# Side-chain substitutions at the interface of a nanobody with a DUF4376 domain

The target is a DUF4376 domain-containing protein from an uncultured Paraglaciecola species, and the sequence used may represent a single domain of it. The binding site is largely helical, with hydrophobic side chains set among polar and acidic ones and a short stretch of loop at one edge. The binder is a nanobody (VHH) of 114 residues. Every structure and outcome described here is a computational prediction, not a measurement.

Target sequence: QKILELQAAYAAEIYANIDYDSKTWVADELAQEILAKVLSPGSVPLTQHWRDATETNYTVTHIYLQGLALAILTRNAPAEANLNSKVTLVNSATTEEAVNAITY

Starting nanobody sequence: QVQLQESGGGLVQAGGSLRLSCAASGSISSFSYVGWYRQAPGKQREFVAISFAGLTLDAGSVKGRFTISRDNAKNTVYLQMNSLEPEDTAVYYCNVRKGRQFYWGQGTQVTVSA

The two are predicted to dock like this:
């Protein structure tokens, strides 16, 4: 139960909208999957249509999306370490009270 | 299910270099996200270097001294560590993402003496 709560908080963080270049962008699971595909080595670096949080589409360059992806990674990489730390605390706790005190 | 095995750690003097390896049981070309993290005694685990879809990101704490790379033919992720400092002493872990799951190796100890 506690591990599921920690995983849900982690997911809420890593898939939240993200600020980049003075815009707020959708960065949910699907958006990140598409980023990985369009930025993969061997993909043709074409301009793309990308949606901000207000559902406005922008025509953006491949380099621009690389910057967006780096912003997402900068947020998400520490989150993975945080989840690992909290799950480790849960697995090492010996009382229900200690487990209940662990938060994301 | 992904199995990861780190190697290449050890004792090195300050200013020295090490290359860490992380062998994966599956094809690493299928992982868009691979990374190296480290954990010093008494501290939280922190990212060191991430590779995502051909992009790389380094933690500010390593100041460009470490380079992540992949060899898809060998199913291995590397971390080249140069200009090592005593503050780099930690257990180093590789991880990969598959779906919504992250997988960790068991870690390899790096100790940097003054």
């Amino acid at each position: 139960q506690k591990i599921l709560e920690l995983q849900a908080a982690y997911a809420a963080e890593i898939y939240a909208n993200i600020d980049y270049d003075s815009k707020t962008w959708v960065a949910d699971e699907l958006a990140q999957e598409i980023l990985a595909k369009v930025l993969s080595p061997g993909s043709v670096p074409l301009t793309q249509h990308w949606r901000d949080a207000t559902e406005t589409n922008y025509t953006v360059t491949h380099i621009y999306l690389q910057g967006l992806a780096l912003a997402i990674l900068t947020r998400n990489a520490p989150a993975e370490a945080n989840l690992n730390s909290k799950v480790t605390l849960v697995n090492s706790a010996t009382t229900e009270e200690a487990v209940n005190a662990i938060t994301y | 299910q992904v199995q990861l095995q780190e190697s290449g750690g050890g004792l090195v003097q300050a200013g020295g270099s090490l290359r860490l390896s992380c062998a994966a049981s599956g094809s690493i070309s299928s992982f868009s996200y691979v990374g190296w993290y480290r954990q010093a005694p008494g501290k939280q685990r922190e990212f060191v270097a991430i590779s995502f879809a051909g992009l790389t990101l380094d933690a500010g704490s390593v100041k460009g001294r470490f380079t992540i790379s992949r060899d898809n033919a060998k199913n291995t992720v590397y971390l080249q560590m140069n200009s090592l400092e005593p503050e780099d002493t930690a257990v180093y872990y590789c991880n990969v993402r598959k779906g919504r799951q992250f997988y960790w190796g068991q870690g390899t100890q790096v100790t940097v003496s003054a």

Residues are numbered sequentially along each chain, without an antibody numbering scheme. In the starting model, the binder's CDR2 covers target Ala36, Leu39, Ala69, Leu70 and Leu73, its CDR3 reaches target Tyr15, Glu29 and Glu80, and its framework lies along the target from Ala77 to Ser85. Each trial makes one or more substitutions in the working design, the best binder so far, and is judged against it.

(1) Y33W, R97W and R100Y together are predicted to leave the binder's hold on the target much looser. In the working design, CDR1 Tyr33 rests on target Leu73, while in CDR3 Arg97 hydrogen-bonds to target Tyr15 and Arg100 forms a salt bridge with target Glu29. The variant has no reliable docked arrangement. Exchanging two flexible, charged residues for aromatic rings may be the cause, but the three effects cannot be separated.

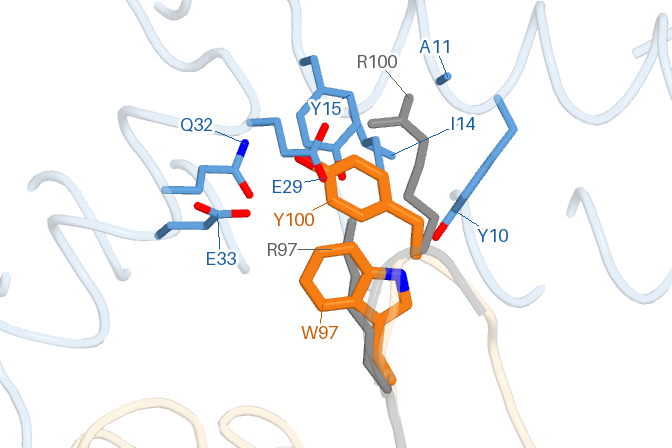
R100Y and R97W, overlaid on the earlier pose near target Tyr15 and Glu29, with old side chains gray, new ones orange and target residues blue. These views use one predicted model apiece and draw its polar contacts as dashes; the text goes by what most predictions agree on, which may be fewer bonds.

(2) The binder is changed by F52L, T56V and R100P, and severe impairment of binding is expected to follow. CDR2 Phe52 ordinarily sits against target Ala36, Ala69 and Leu73, whereas its neighbor Thr56 only grazes target Leu70. Leucine may fill the phenylalanine's place poorly, and proline both removes the charge of Arg100 and constrains CDR3. The variant cannot be placed with confidence, so these explanations remain untested.

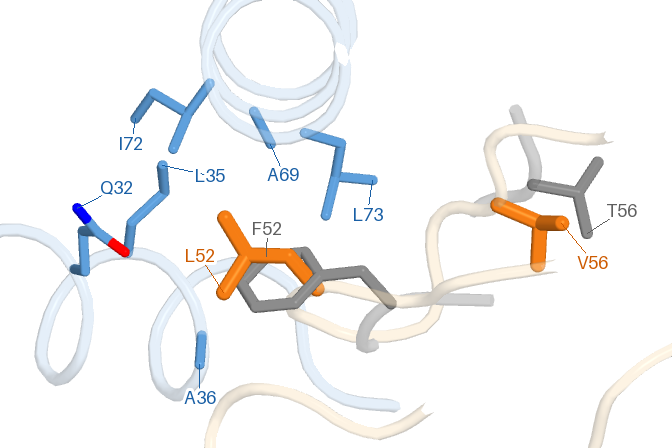
F52L and T56V, with target Ala36, Ala69 and Leu73.

(3) The modeled complex suggests that F52Y greatly loosens binding. The only addition is a hydroxyl on the ring that meets target Ala36, Ala69 and Leu73, yet no dependable pose remains. This nonpolar patch probably offers the hydroxyl neither room nor a partner. Together with the previous trial, the result suggests a close fit to phenylalanine.

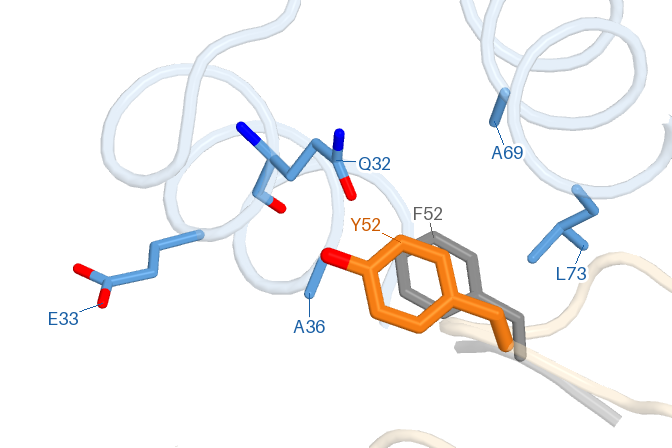
F52Y, overlaid on the earlier pose beside target Ala36, Ala69 and Leu73.

(4) The combination of I50F, L57K and R97Y appears detrimental to predicted binding, and the binder docks differently. In CDR2, Ile50 lay against target Ala77, but Phe50 meets target Leu70 and Thr74. Lys57 makes no lasting contact, whereas Leu57 covered target Leu73 and Thr74. Tyr97 in CDR3 settles on target Leu73 instead of bonding to Tyr15. The new contacts seem not to repay those lost.

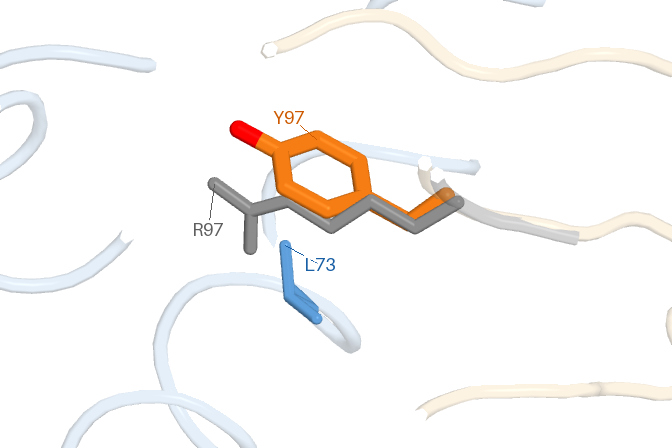
R97Y beside target Leu73, with the old binder overlaid on the new pose.

(5) There is reason to expect that G54I makes binding far weaker. CDR2 Gly54 lies just within reach of Pro41 in the target's loop, and with isoleucine there the complex has no well-defined arrangement. A bulky, β-branched side chain may crowd that loop or strain the binder's own backbone.

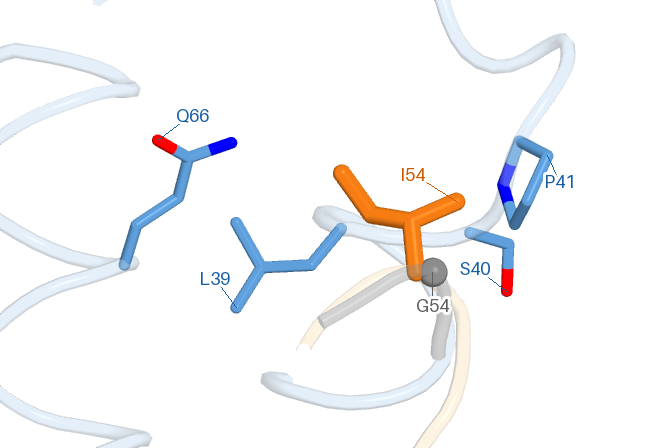
G54I, overlaid on the earlier pose near target Leu39, Ser40 and Pro41.

(6) Y33F, F52Y and R100Q leave the predicted hold on the target much looser, without a trustworthy pose. The binder loses the hydroxyl of Tyr33, near target Leu73, and the charge that pairs Arg100 with target Glu29. Because F52Y alone has a similar effect, little can be learned about the other two substitutions.

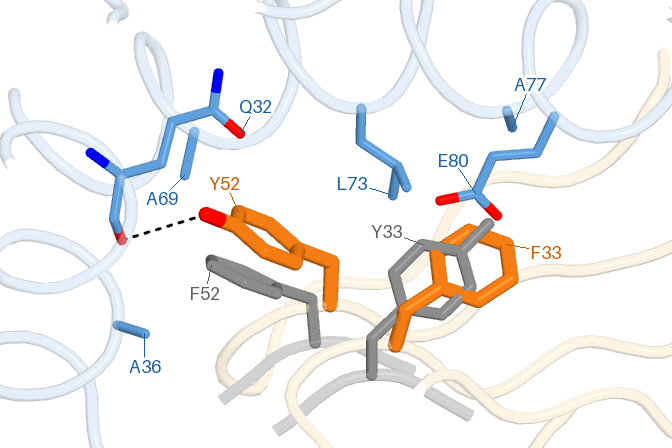
F52Y and Y33F, with target Ala36, Ala69, Leu73 and Glu80.

(7) The binder is changed by L55V, and the predicted consequence is a large impairment of binding. CDR2 Leu55 lies against target Gln66 and Leu70, but the valine variant finds no convincing position. Valine is also hydrophobic, though shorter and branched nearer the backbone, so reach and shape probably matter here.

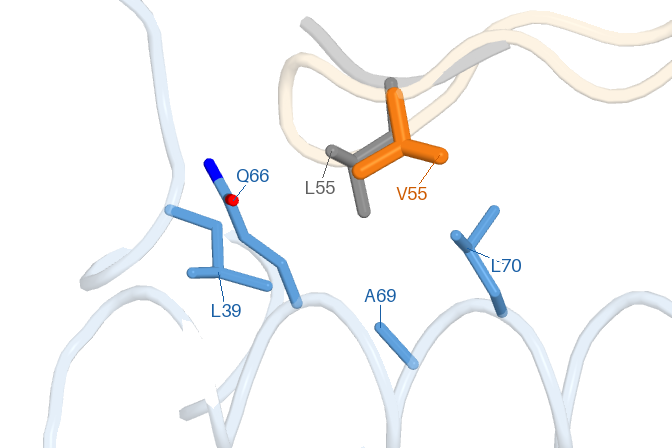
L55V, overlaid on the earlier pose beside target Gln66 and Leu70.

(8) The model suggests that T56V, L57R and F102W sharply loosen binding, leaving the pose unresolved. Binder Thr56 has little contact to lose, but Leu57 covers target Leu73 and Thr74, and CDR3 Phe102 meets target Glu80. As in trial 4, a charge at position 57 may suit a largely nonpolar surface badly, although the larger ring at 102 could also contribute.

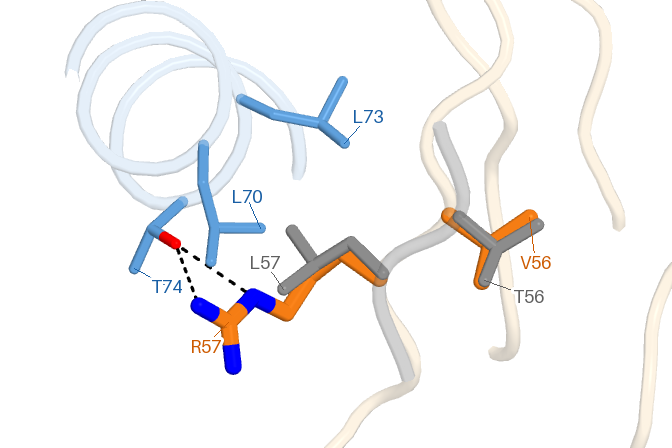
L57R and T56V, with target Leu70, Leu73 and Thr74.

(9) S32A appears beneficial to binding in the prediction, and the variant becomes the working design. Serine and alanine at this CDR1 position both just brush target Ala36, while binder Ile50 gains a contact with target Leu73. Removing a hydroxyl beside a nonpolar residue may help the binder settle, but the local contacts do not themselves explain the gain.

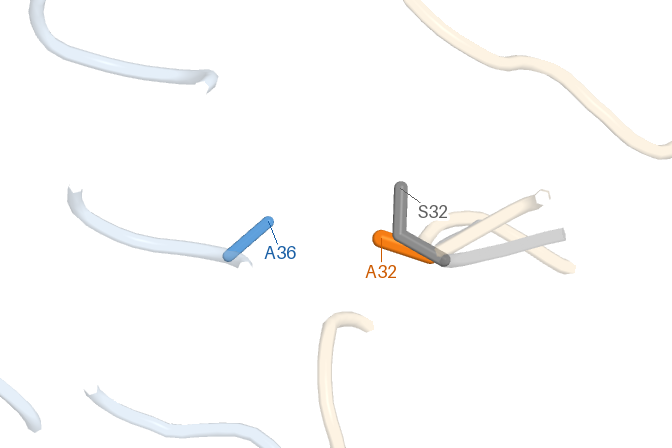
S32A beside target Ala36.

(10) There is reason to expect that Y33N, L55M and G99A make binding much weaker. They replace the binder's ring on target Leu73, its leucine on target Gln66 and Leu70, and a CDR3 glycine that skims target Tyr15 and Glu29. No credible complex emerges. Methionine may lack the shape needed at position 55, but this trial does not isolate it.

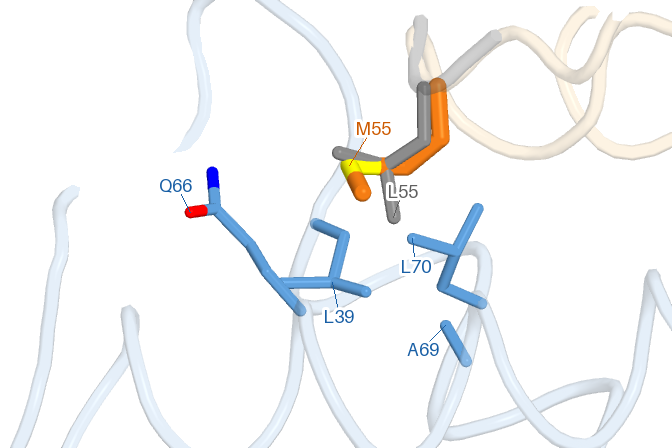
L55M, with target Leu39, Gln66 and Leu70.

(11) F102L is predicted to leave the binder's hold far looser. In the present working design, binder Phe102 rests on target Leu83, and with leucine the docking becomes uncertain. The smaller side chain may be unable to maintain that contact while the rest of the interface is unchanged.

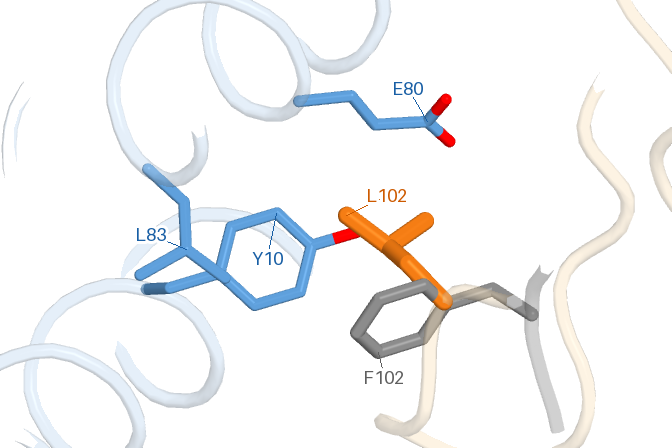
F102L, with target Tyr10, Glu80 and Leu83.

(12) The binder is changed by G54M, L55Q and N95G, and a marked impairment of binding is predicted. Methionine adds bulk near target Pro41, glutamine puts a polar group where leucine met target Leu70, and glycine removes the CDR3 side chain that touches target Glu80. The variant has no reliable pose. The first two changes echo trials 5 and 7, though any of the three could be responsible.

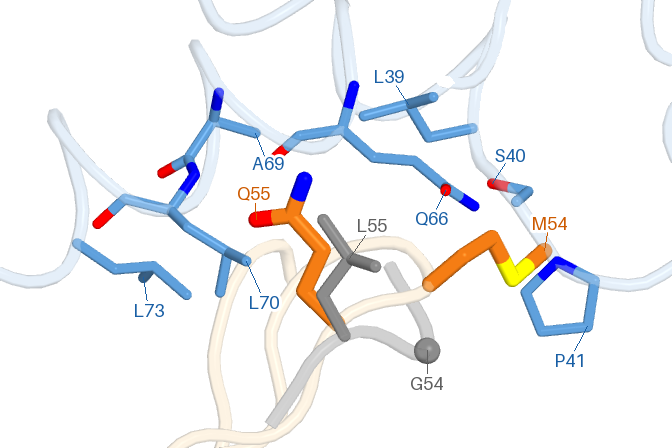
L55Q and G54M, overlaid on the earlier pose near target Pro41, Gln66 and Leu70.

(13) The calculation suggests that A53P, L55V and G99Y greatly loosen binding, with no pose that can be trusted. CDR2 Ala53 fits against target Ala36 and Leu39, where proline could distort the binder's loop, and Tyr99 adds a large ring near target Tyr15 and Glu29. L55V, already damaging alone in trial 7, may suffice to explain the result.

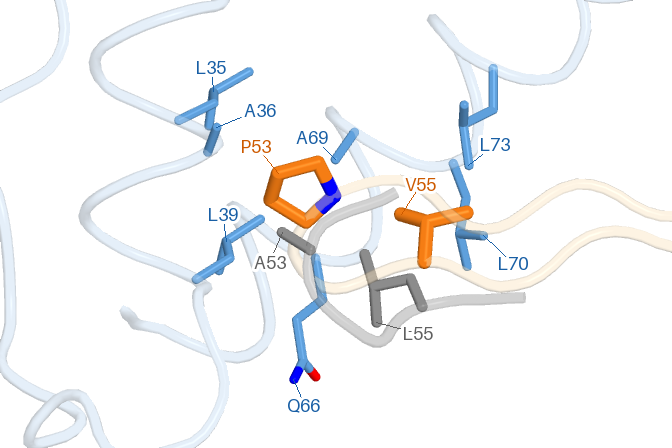
L55V and A53P, overlaid on the earlier pose near target Ala36, Leu39 and Leu70.

(14) I28L, G54S and K98R together appear beneficial to predicted binding, and all three are carried forward. Binder positions 28 and 98 have no persistent target contact before or after. Where glycine only grazed target Pro41, Ser54 lies against it and hydrogen-bonds to the backbone of target Leu39 through both its side chain and its main chain. Binder Ile50 loses its contact with target Leu73. Serine is the likeliest contributor, although it is not tested alone, and it may fit where isoleucine and methionine do not because it is small and polar.

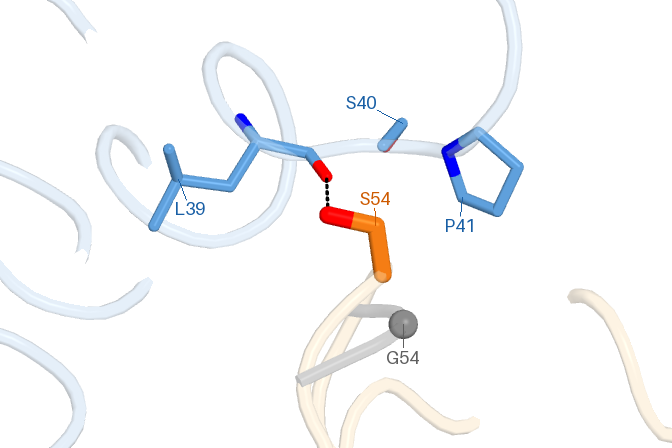
G54S, with target Leu39, Ser40 and Pro41.

(15) There is reason to expect that A32L, Y33T and F102L make binding stronger, and this variant becomes the working design. Binder Leu32 reaches target Gln32 and Glu33. Binder Tyr33, which by now hydrogen-bonds to target Gln32 as well as touching Leu73, gives way to a threonine that only skims target Leu73 and Glu80. Binder Leu102 meets target Tyr10 and Glu80 instead of Leu83.

Elsewhere, binder Tyr37 gains a hydrogen bond to target Glu80, and Arg97 engages target Ile14 and Tyr15. The binder gives up the contact of Phe47 with target Pro78 and the salt bridge of Arg100 with target Glu29. Since F102L alone is strongly unfavorable in trial 11, its effect seems to depend on the surrounding residues, perhaps because the CDR1 changes let CDR3 reseat.

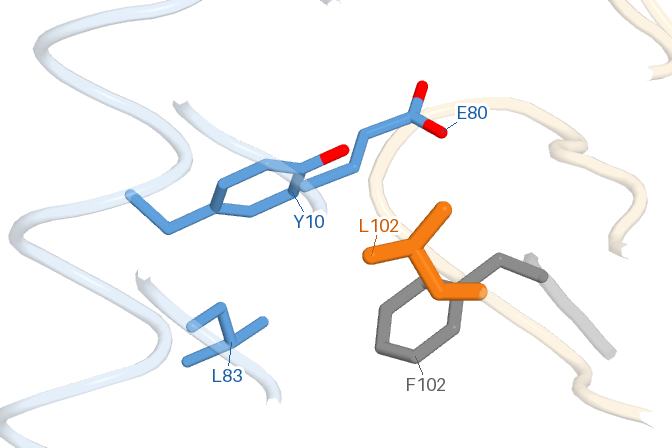
F102L, with target Tyr10, Glu80 and Leu83.

(16) L32S, T33Y and D58Y are predicted to leave the hold looser. Binder Ser32 only brushes target Ala36, giving up the leucine's contacts with target Gln32 and Glu33. The restored Tyr33 touches target Leu73 and hydrogen-bonds to Glu80, but binder Arg97 loses target Ile14. Binder position 58 stays clear of the target. The result supports the inference that Leu32 and Thr33 are a useful pair.

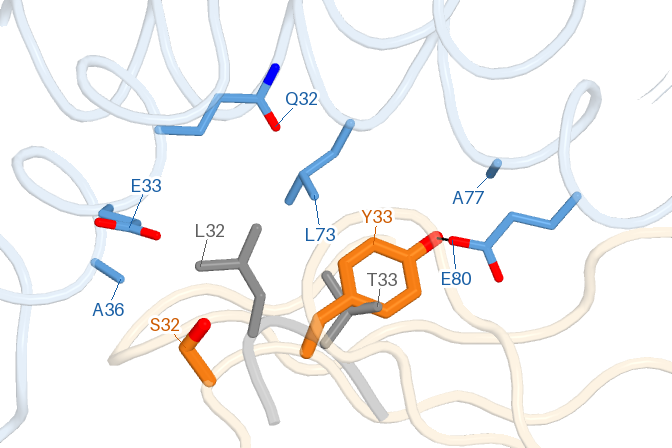
T33Y and L32S, with target Gln32, Glu33, Leu73 and Glu80.

(17) The binder is changed by L32Q, R100W and L102V, and a large impairment of binding is expected. Glutamine makes position 32 polar, and valine shortens the side chain that meets target Tyr10 and Glu80. Tryptophan replaces an arginine that now lies on target Ala11 and bonds through its backbone to target Tyr15. With no dependable pose, the loss cannot be assigned to one change.

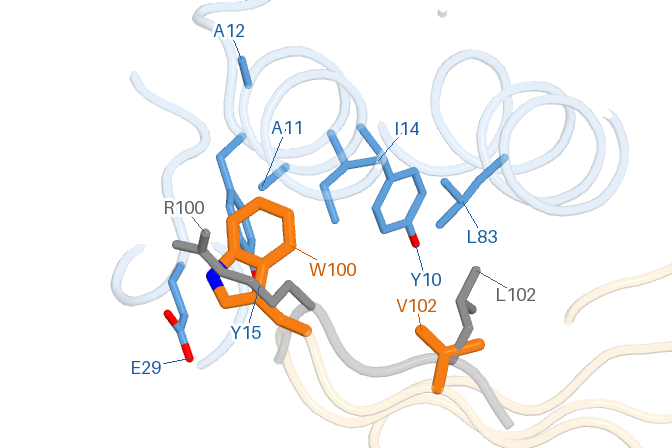
R100W and L102V, overlaid on the earlier pose near target Tyr10, Ala11 and Tyr15.

(18) The modeled complex suggests that T33F, G99T and L102M loosen binding, even though each new side chain touches more of the target. Binder Phe33 lies on target Leu73, Ala77 and Glu80, Thr99 keeps the backbone bond to target Tyr15 and adds Glu29, and Met102 extends to target Leu83. Binder Arg97 and Phe47 also gain target Tyr10 and Pro78, respectively. However, binder Leu32 loses target Gln32, Tyr37 loses its bond to target Glu80, and Arg45 no longer rests on target Asn84. The added bulk may displace more valuable interactions.

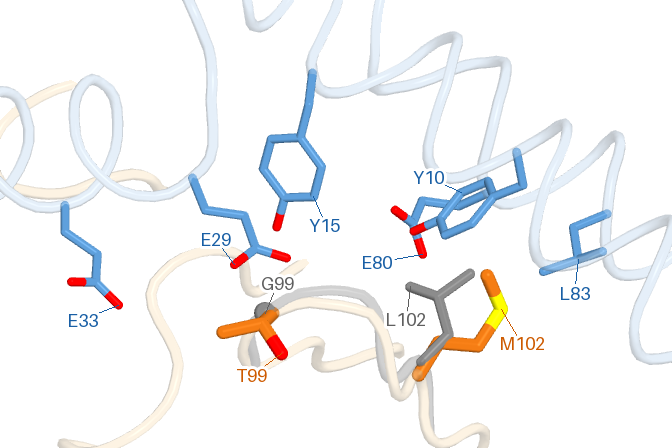
L102M and G99T, with target Tyr10, Tyr15, Glu29 and Leu83.

The best design overall is that of trial 15, which differs from the start by I28L, S32L, Y33T, G54S, K98R and F102L. It is predicted to bind far better than the starting nanobody, and its interface is modeled with confidence.

Final nanobody sequence: QVQLQESGGGLVQAGGSLRLSCAASGSLSSFLTVGWYRQAPGKQREFVAISFASLTLDAGSVKGRFTISRDNAKNTVYLQMNSLEPEDTAVYYCNVRRGRQLYWGQGTQVTVSA

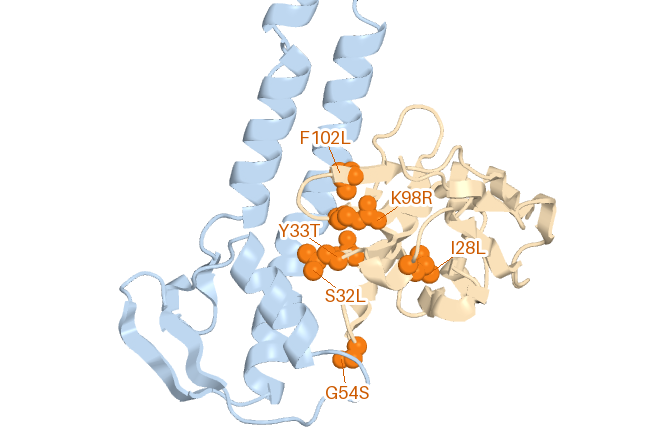
The whole final complex, with the target pale blue, the binder pale orange and the side chains that differ from the start as orange spheres.

The predictions favor a closely fitted, hydrophobic CDR2: Phe52 on target Leu35, Ala36, Ala69 and Leu73, and Leu55 on target Gln66 and Leu70, flanked by Ile50, Ala53 and Leu57. At binder position 54 they favor a small polar side chain that can bond to the backbone of target Leu39. Leu32 and a small Thr33 are favored together with Leu102, which should not be transferred on its own.

The polar side of the modeled interface centers on target Glu80, which pairs with binder Tyr37, Asn95 and Arg97. Target Tyr15 bonds to binder Arg97 and the backbone of Gly99 and Arg100, while framework Gln44, Arg45, Phe47 and Trp104, never varied here, hold the target helix from Ala77 to Ser85.

The clearest changes to avoid are a hydroxyl on the ring at binder position 52, a bulky hydrophobic residue at 54 and a shorter side chain at 55. Less certainly, since the evidence comes from combined substitutions, the predictions disfavor a positive charge at 57, replacement of Arg97 or Arg100, and a return to an aromatic residue at 33 in the final design.